Designing a nanobody against a Chloroflexota cytotoxin

The target is a cytotoxin from Chloroflexota.

Target sequence: MKFRPIQTFWKAYADLPADIKEQARVAFRRFQDGVEHPPFHPLLRIRKMQGHSDIWEGHVNLQYVFTFHIEYDSETGEPTYIFRNIGTHDIYRRP

Starting nanobody, with each chain numbered sequentially: DVQLQASGGGSVQAGGSLRLSCVASQNIDFLLSVGWYRQVPGSQRERVALIDDGKTTYAGSVEGRFTISRDNAKNSIYLQMNNLKPEDSAVYYCRAEWLTAYWGQGTQVTVSS

Predicted complex (target, then binder):
Amino acid sequence: MKFRPIQTFWKAYADLPADIKEQARVAFRRFQDGVEHPPFHPLLRIRKMQGHSDIWEGHVNLQYVFTFHIEYDSETGEPTYIFRNIGTHDIYRRP
Amino acid sequence: DVQLQASGGGSVQAGGSLRLSCVASQNIDFLLSVGWYRQVPGSQRERVALIDDGKTTYAGSVEGRFTISRDNAKNSIYLQMNNLKPEDSAVYYCRAEWLTAYWGQGTQVTVSS
């Protein structure tokens, strides 16, 4: 499994405004494409979060972001992207 | 984890109709695609109907007879099957995908001549 959202992510996604959910779906397709065919789409603005070891952020739009970390299979080196949270920049307090 | 529970299968005479339901355990708005597949024992699962990013597609063998729909308020995915033929007999599975695929348990559809 290359992608695994955690419960926090699911709950946060469910609470998003409808138009933001649609924009998030576009962002997730871009993310998947960037994993399969590097590099990531520039509009995702993928970067490592300041103050957090191994937590990354990506962007749905200017106001909405999502967070993830990466786990690697010890035998194959295959990455699994663990989606942690999504919302406004307030999620930086609980990435 | 999204868990899917399919239901609505049964036995029907050729020319009849059935409506399959698939209920998700969580909000389904995030799902990039949803679909129905079917499998006859000893064969590979075949895609029957798909909603992907708002675009609906059907296998040629069911086009015009089957209609897929989703109701996000009920966390449900449906397959309306009309003018059923014996060739439509199979176990039907719902599938949902957000970067990772989730499968329902199958529901048996049997169409008699």

All structures and binding outcomes here are computed rather than measured.

Mutant 1. The nanobody receives L31A in CDR1 and W98F in CDR3. The starting design has no reliable placement on the target, so neither position has known contacts. Might this mutant bind more poorly? Result: No, predicted binding is similar. The mutant cannot be placed either, and the starting sequence remains the working design.

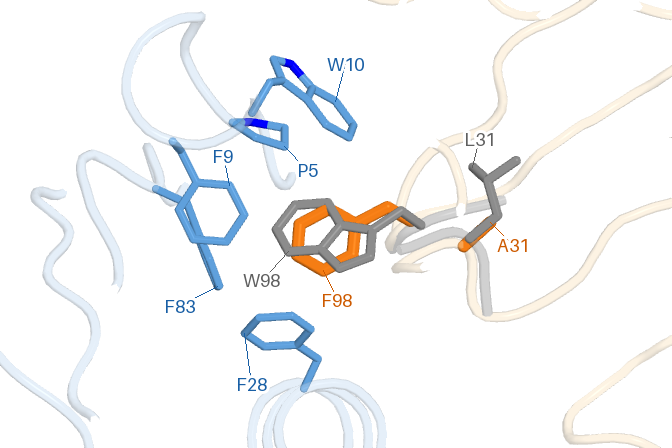
W98F and L31A with target P5, F9, W10, F28 and F83; close-ups show old side chains gray, new ones orange and target residues blue. Throughout, dashed lines are the polar contacts of just the one model drawn; the discussion ignores those that don't recur across predictions.

Mutant 2. T100D and Y102W alter two CDR3 residues, also without known contacts. Is binding impaired? Result: Not at all; it is predicted to be enhanced, and this becomes the working design. The nanobody now docks, with D100 lying against target K2 and F3 and hydrogen-bonding to the latter's backbone, while W102 finds no consistent partner. Aspartate may help anchor the loop to this strand, although the two effects cannot be separated.

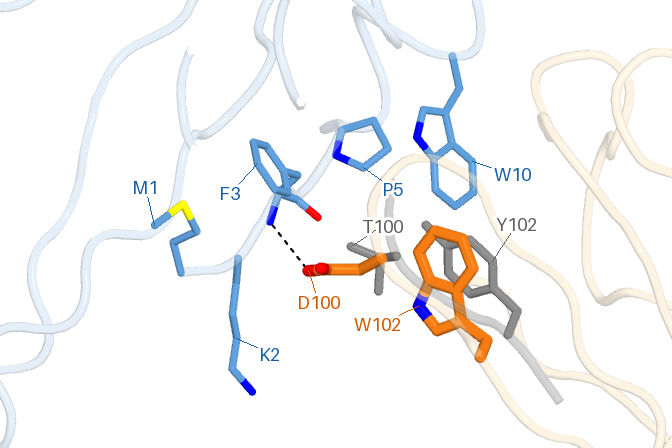
T100D and Y102W with target M1, K2, F3, P5 and W10.

Mutant 3. D53 in CDR2 forms a salt bridge with target R29, and W98 nestles among target F3, P5, F9, F28 and F83. If we introduce D53E and W98N, should we expect improvement? Result: No, expect a decline. The mutant has no dependable placement, plausibly because a small, polar asparagine cannot cover that hydrophobic patch.

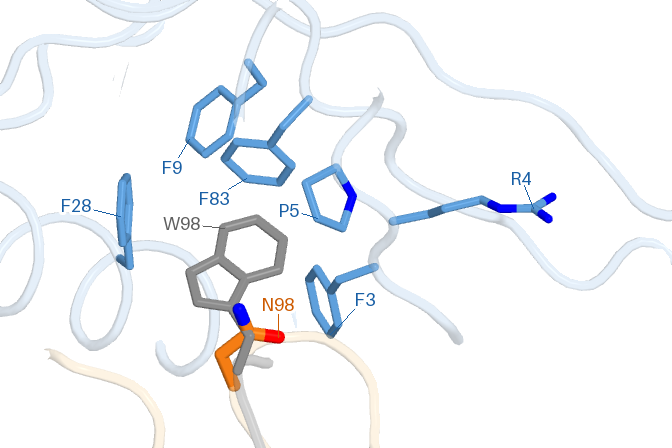
W98N overlaid on the working design's pose, with target F3, P5, F9, F28 and F83.

Mutant 4. L32 in CDR1 rests against target R25 and R29, while W98 occupies the aromatic patch. What consequence do L32E and W98I have? Result: Predicted binding becomes much weaker, with no clear docking. Isoleucine lacks tryptophan's broad ring, and glutamate may pack poorly along the arginines despite its complementary charge. Either could be responsible.

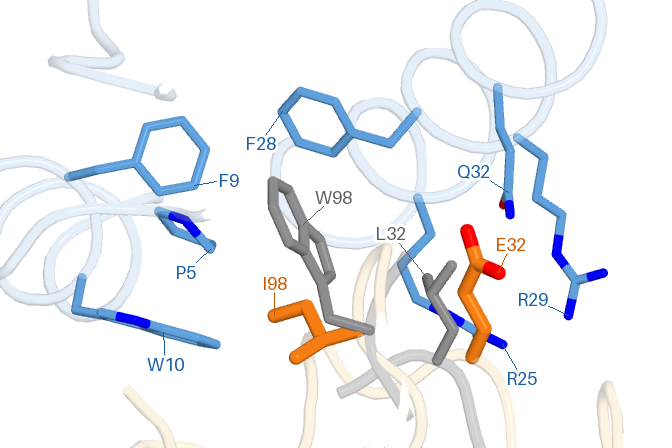
W98I and L32E with target P5, F9, R25, F28 and R29.

Mutant 5. D29 in CDR1 makes a salt bridge with target K21. L99 in CDR3 touches target F3, F28, Q32 and F83, and its backbone hydrogen-bonds to that glutamine. With D29E and L99F, is affinity gained or lost? Result: Much of the predicted affinity is lost, along with any reliable placement. Both substitutions keep the general chemistry but add size, so one or both sites may have little room.

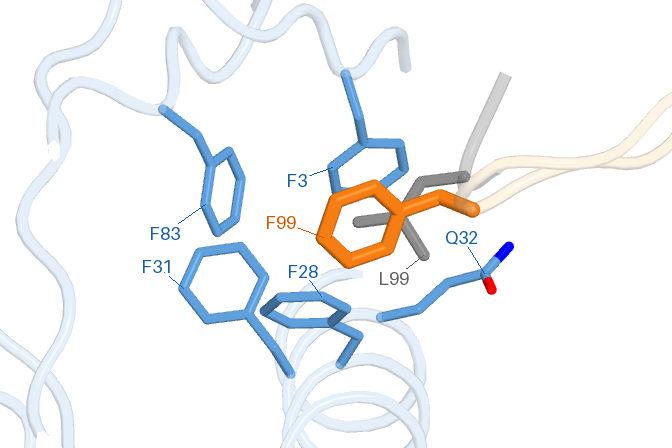
L99F with target F3, F28, F31, Q32 and F83.

Mutant 6. L99P and D100S replace the neighbours that hydrogen-bond to target Q32 and F3, respectively. Might this mutant bind more poorly? Result: Yes, far poorer binding is expected. No trustworthy complex emerges. Proline may distort the loop's backbone, and serine may not reproduce the aspartate's interactions.

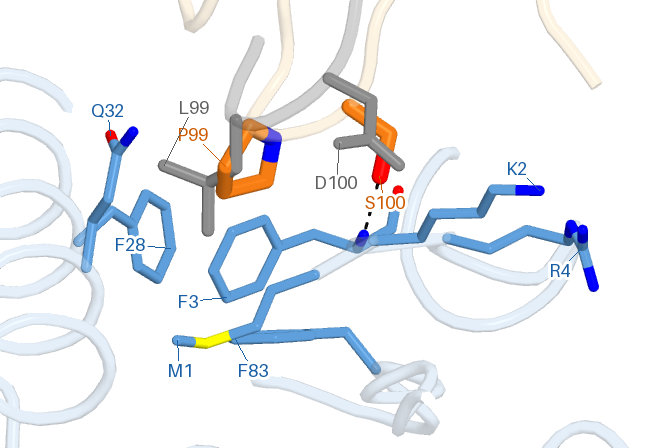
L99P and D100S with target K2, F3, F28, Q32 and F83.

Mutant 7. Q26 in CDR1 leans on target W10. Is binding impaired by Q26W? Result: No, it is predicted to be preserved, and the working design keeps Q26. Tryptophan touches the same target residue, so a larger aromatic surface apparently adds little here.

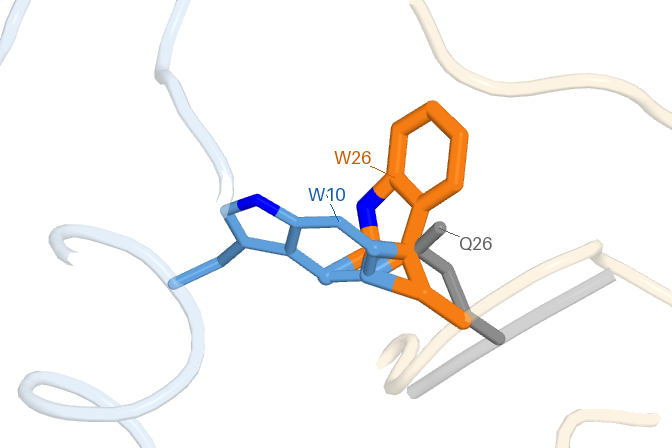
Q26W with target W10.

Mutant 8. W98 and L99 share contacts with target F3, F28 and F83. If we introduce W98F and L99S, should the binder improve? Result: No, expect a decline. The docking becomes uncertain. Both substitutions remove hydrophobic surface, which probably leaves the target's phenylalanines less well covered.

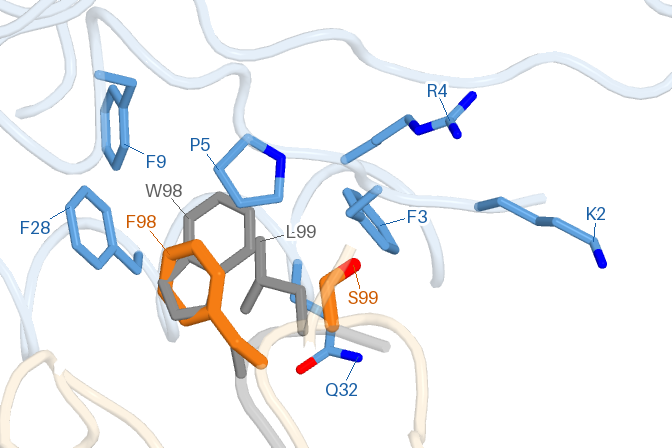
W98F and L99S overlaid on the working design's pose, with target F3, P5, F9, F28 and Q32.

Mutant 9. The binder's Q26 still sits against target W10. What consequence does Q26Y have? Result: Essentially none; predicted binding is unchanged, and Q26 stays. Tyrosine keeps that contact, and D53 gains a salt bridge with target R25 without evident benefit. Position 26 seems to tolerate aromatic rings without rewarding them.

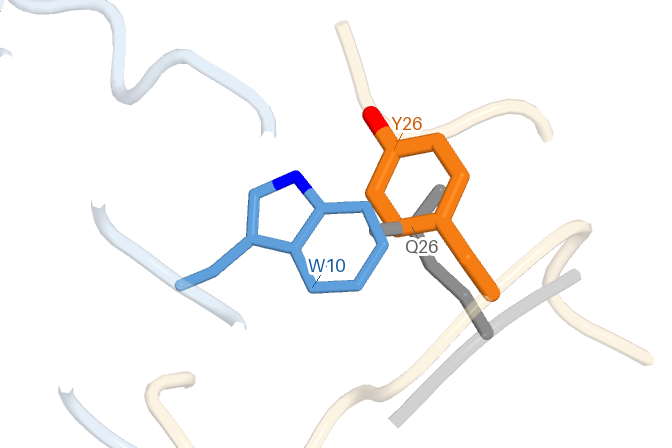
Q26Y with target W10.

Mutant 10. D52 in CDR2 only grazes target R29, whereas W98 contacts the aromatic patch extensively. With D52G and W98N, is affinity gained or lost? Result: Predicted affinity falls sharply, and the nanobody has no settled position. Both mutants carrying W98N decline, which points toward the missing tryptophan, though glycine's flexibility or the lost charge could add to the cost.

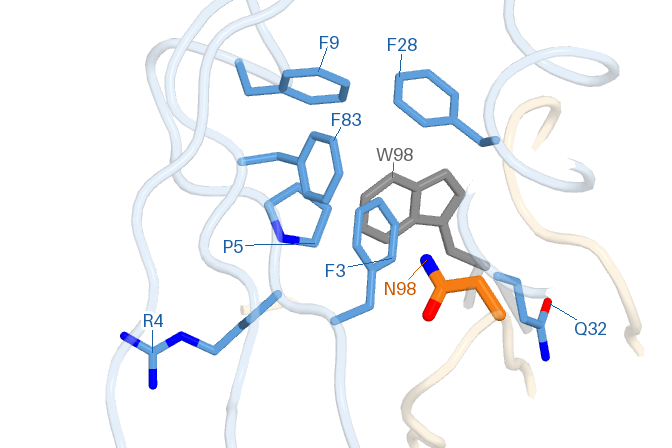
W98N with target F3, P5, F9, F28 and F83.

Mutant 11. D53E alone lengthens the side chain paired with target R29. Might this mutant bind more poorly? Result: No, binding is expected to be similar, and the working design keeps D53. Glutamate preserves the salt bridge, so either acid appears adequate. This suggests that W98N drives the decline in mutant 3.

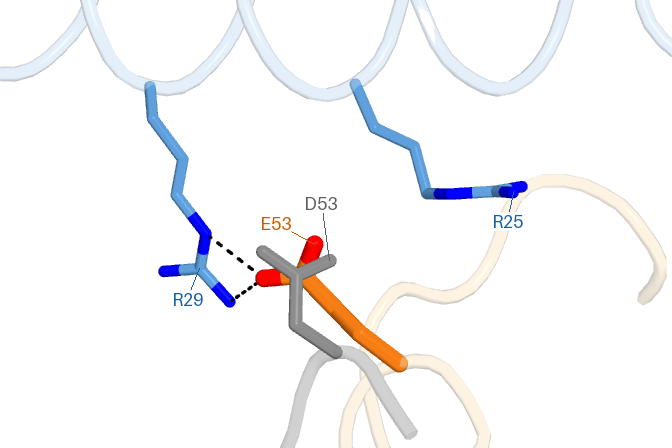
D53E with target R25 and R29.

Mutant 12. D100 touches target K2 and hydrogen-bonds to the backbone of target F3. Is binding impaired by D100F? Result: Yes, severe impairment is predicted, with no reliable docking. Phenylalanine's side chain cannot accept that hydrogen bond, and its bulk may crowd the strand.

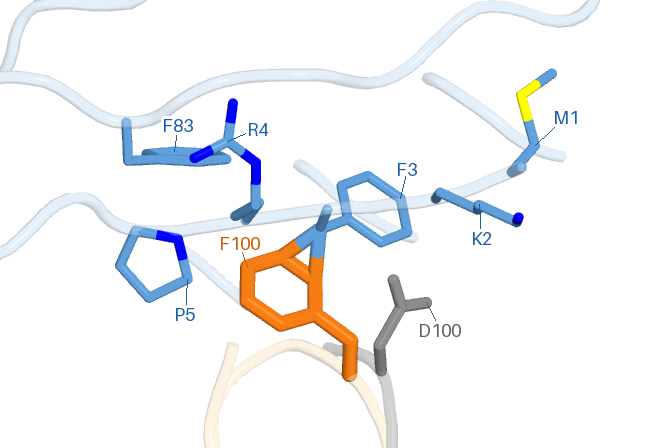
D100F with target M1, K2, F3, R4, P5 and F83.

Mutant 13. D29 pairs with target K21, and D100 holds the strand at target F3. If we introduce D29G and D100E, should we expect improvement? Result: No, expect a decline. The complex is no longer well defined. Glycine cannot form the salt bridge, and glutamate may overreach the backbone hydrogen bond, but neither substitution is tested alone.

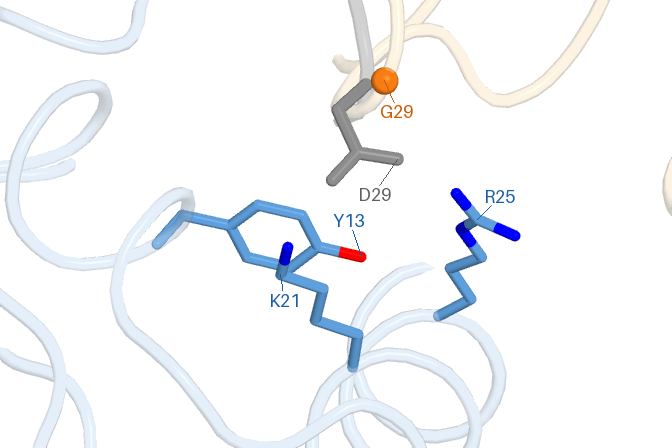
D29G overlaid on the working design's pose, with target Y13, K21 and R25.

Mutant 14. L99 lies against target F3, F28, Q32 and F83. What consequence does L99T have? Result: Predicted binding becomes much weaker, and the placement is uncertain. This substitution isolates the leucine's importance: threonine is probably too short and polar to fill the space among the phenylalanines.

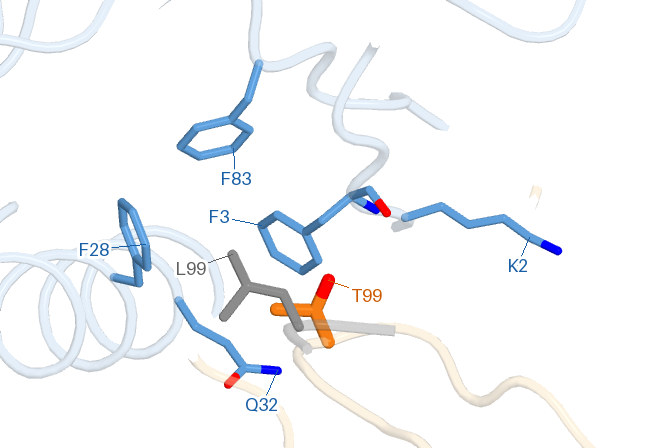
L99T overlaid on the working design's pose, with target F3, F28, Q32 and F83.

Mutant 15. F30 in CDR1 contacts target P5, W10 and Y13. Does F30M gain or lose affinity? Result: It gains greatly in predicted affinity and becomes the working design. M30 keeps those contacts and also reaches target F9 and F28, while Q26 gains a hydrogen bond to target Q7. Flexible methionine probably threads between the aromatic residues where a rigid ring cannot.

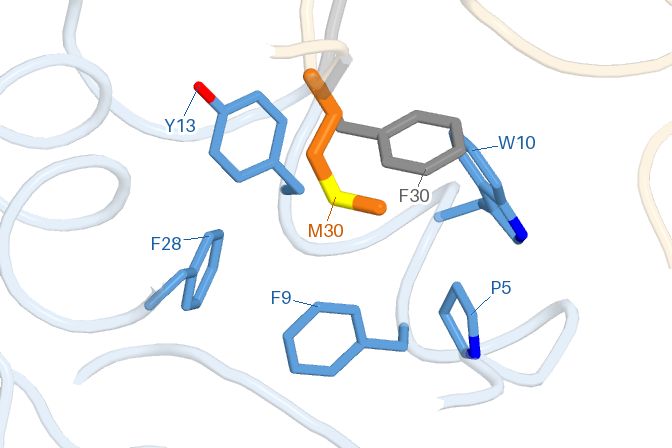
F30M with target P5, F9, W10, Y13 and F28.

Mutant 16. L31 in CDR1 just brushes target W10 and R25, and A101 in CDR3 has no lasting target contact. Might L31M with A101P bind more poorly? Result: No, better binding is expected, and both join the working design. M31 now rests on target W10, as does W102, while P101 still lacks a steady contact. Methionine may fit better, or proline may stiffen CDR3 and orient W102; their contributions are not separated.

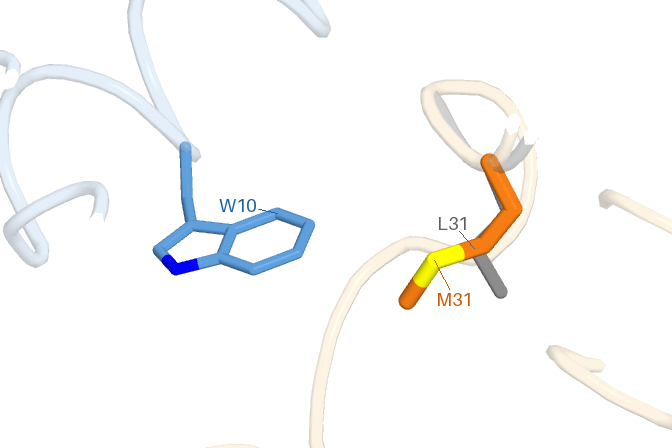
L31M with target W10.

Mutant 17. L32 lies along target R25 and R29. Is binding impaired by L32I? Result: Yes, impairment is predicted, so L32 stays. Isoleucine touches the same arginines, so the contacts do not explain the loss. Branching closer to the backbone may fit less well.

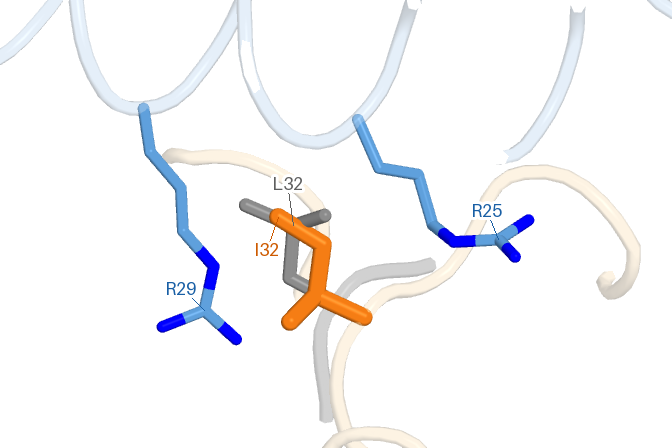
L32I with target R25 and R29.

The best design overall is mutant 16, which carries F30M, L31M, T100D, A101P and Y102W. Its interface is confidently modelled, and it is predicted to bind far better than the start.

Final sequence: DVQLQASGGGSVQAGGSLRLSCVASQNIDMMLSVGWYRQVPGSQRERVALIDDGKTTYAGSVEGRFTISRDNAKNSIYLQMNNLKPEDSAVYYCRAEWLDPWWGQGTQVTVSS

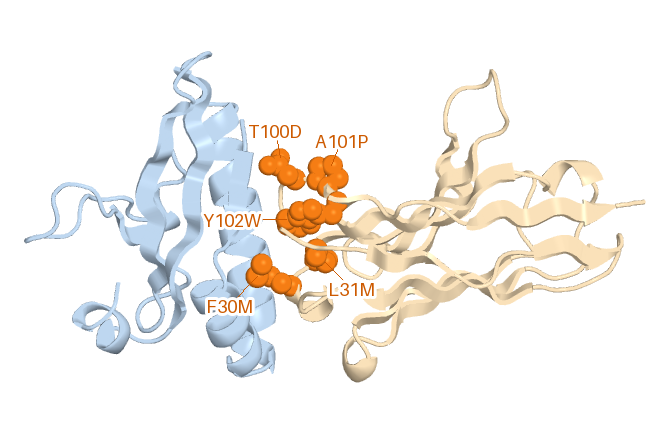
The final complex, with the target pale blue, the binder pale orange and side chains that differ from the start as orange spheres.

The predictions favor a binder that covers the target's aromatic surface with closely fitting hydrophobic side chains. In CDR3, that means tryptophan at 98 and leucine at 99, both against target F3 and F28. In CDR1, it means a flexible methionine at 30, reaching target F9 and F28, and leucine at 32 along target R25 and R29. M31 and W102 add packing around target W10, although they and P101 are supported only by paired substitutions.

Around this core, the predictions favor acidic residues: D100 for the backbone of target F3, D29 for target K21, and an acid in CDR2 for target R29, a role D52 fills in the final design. Position 26 tolerates aromatic rings, and position 53 accepts either acid. The clearest substitutions to avoid are L99T, D100F and L32I, and paired substitutions also argue against shrinking W98. Even among hydrophobic residues, shape appears to matter to this target.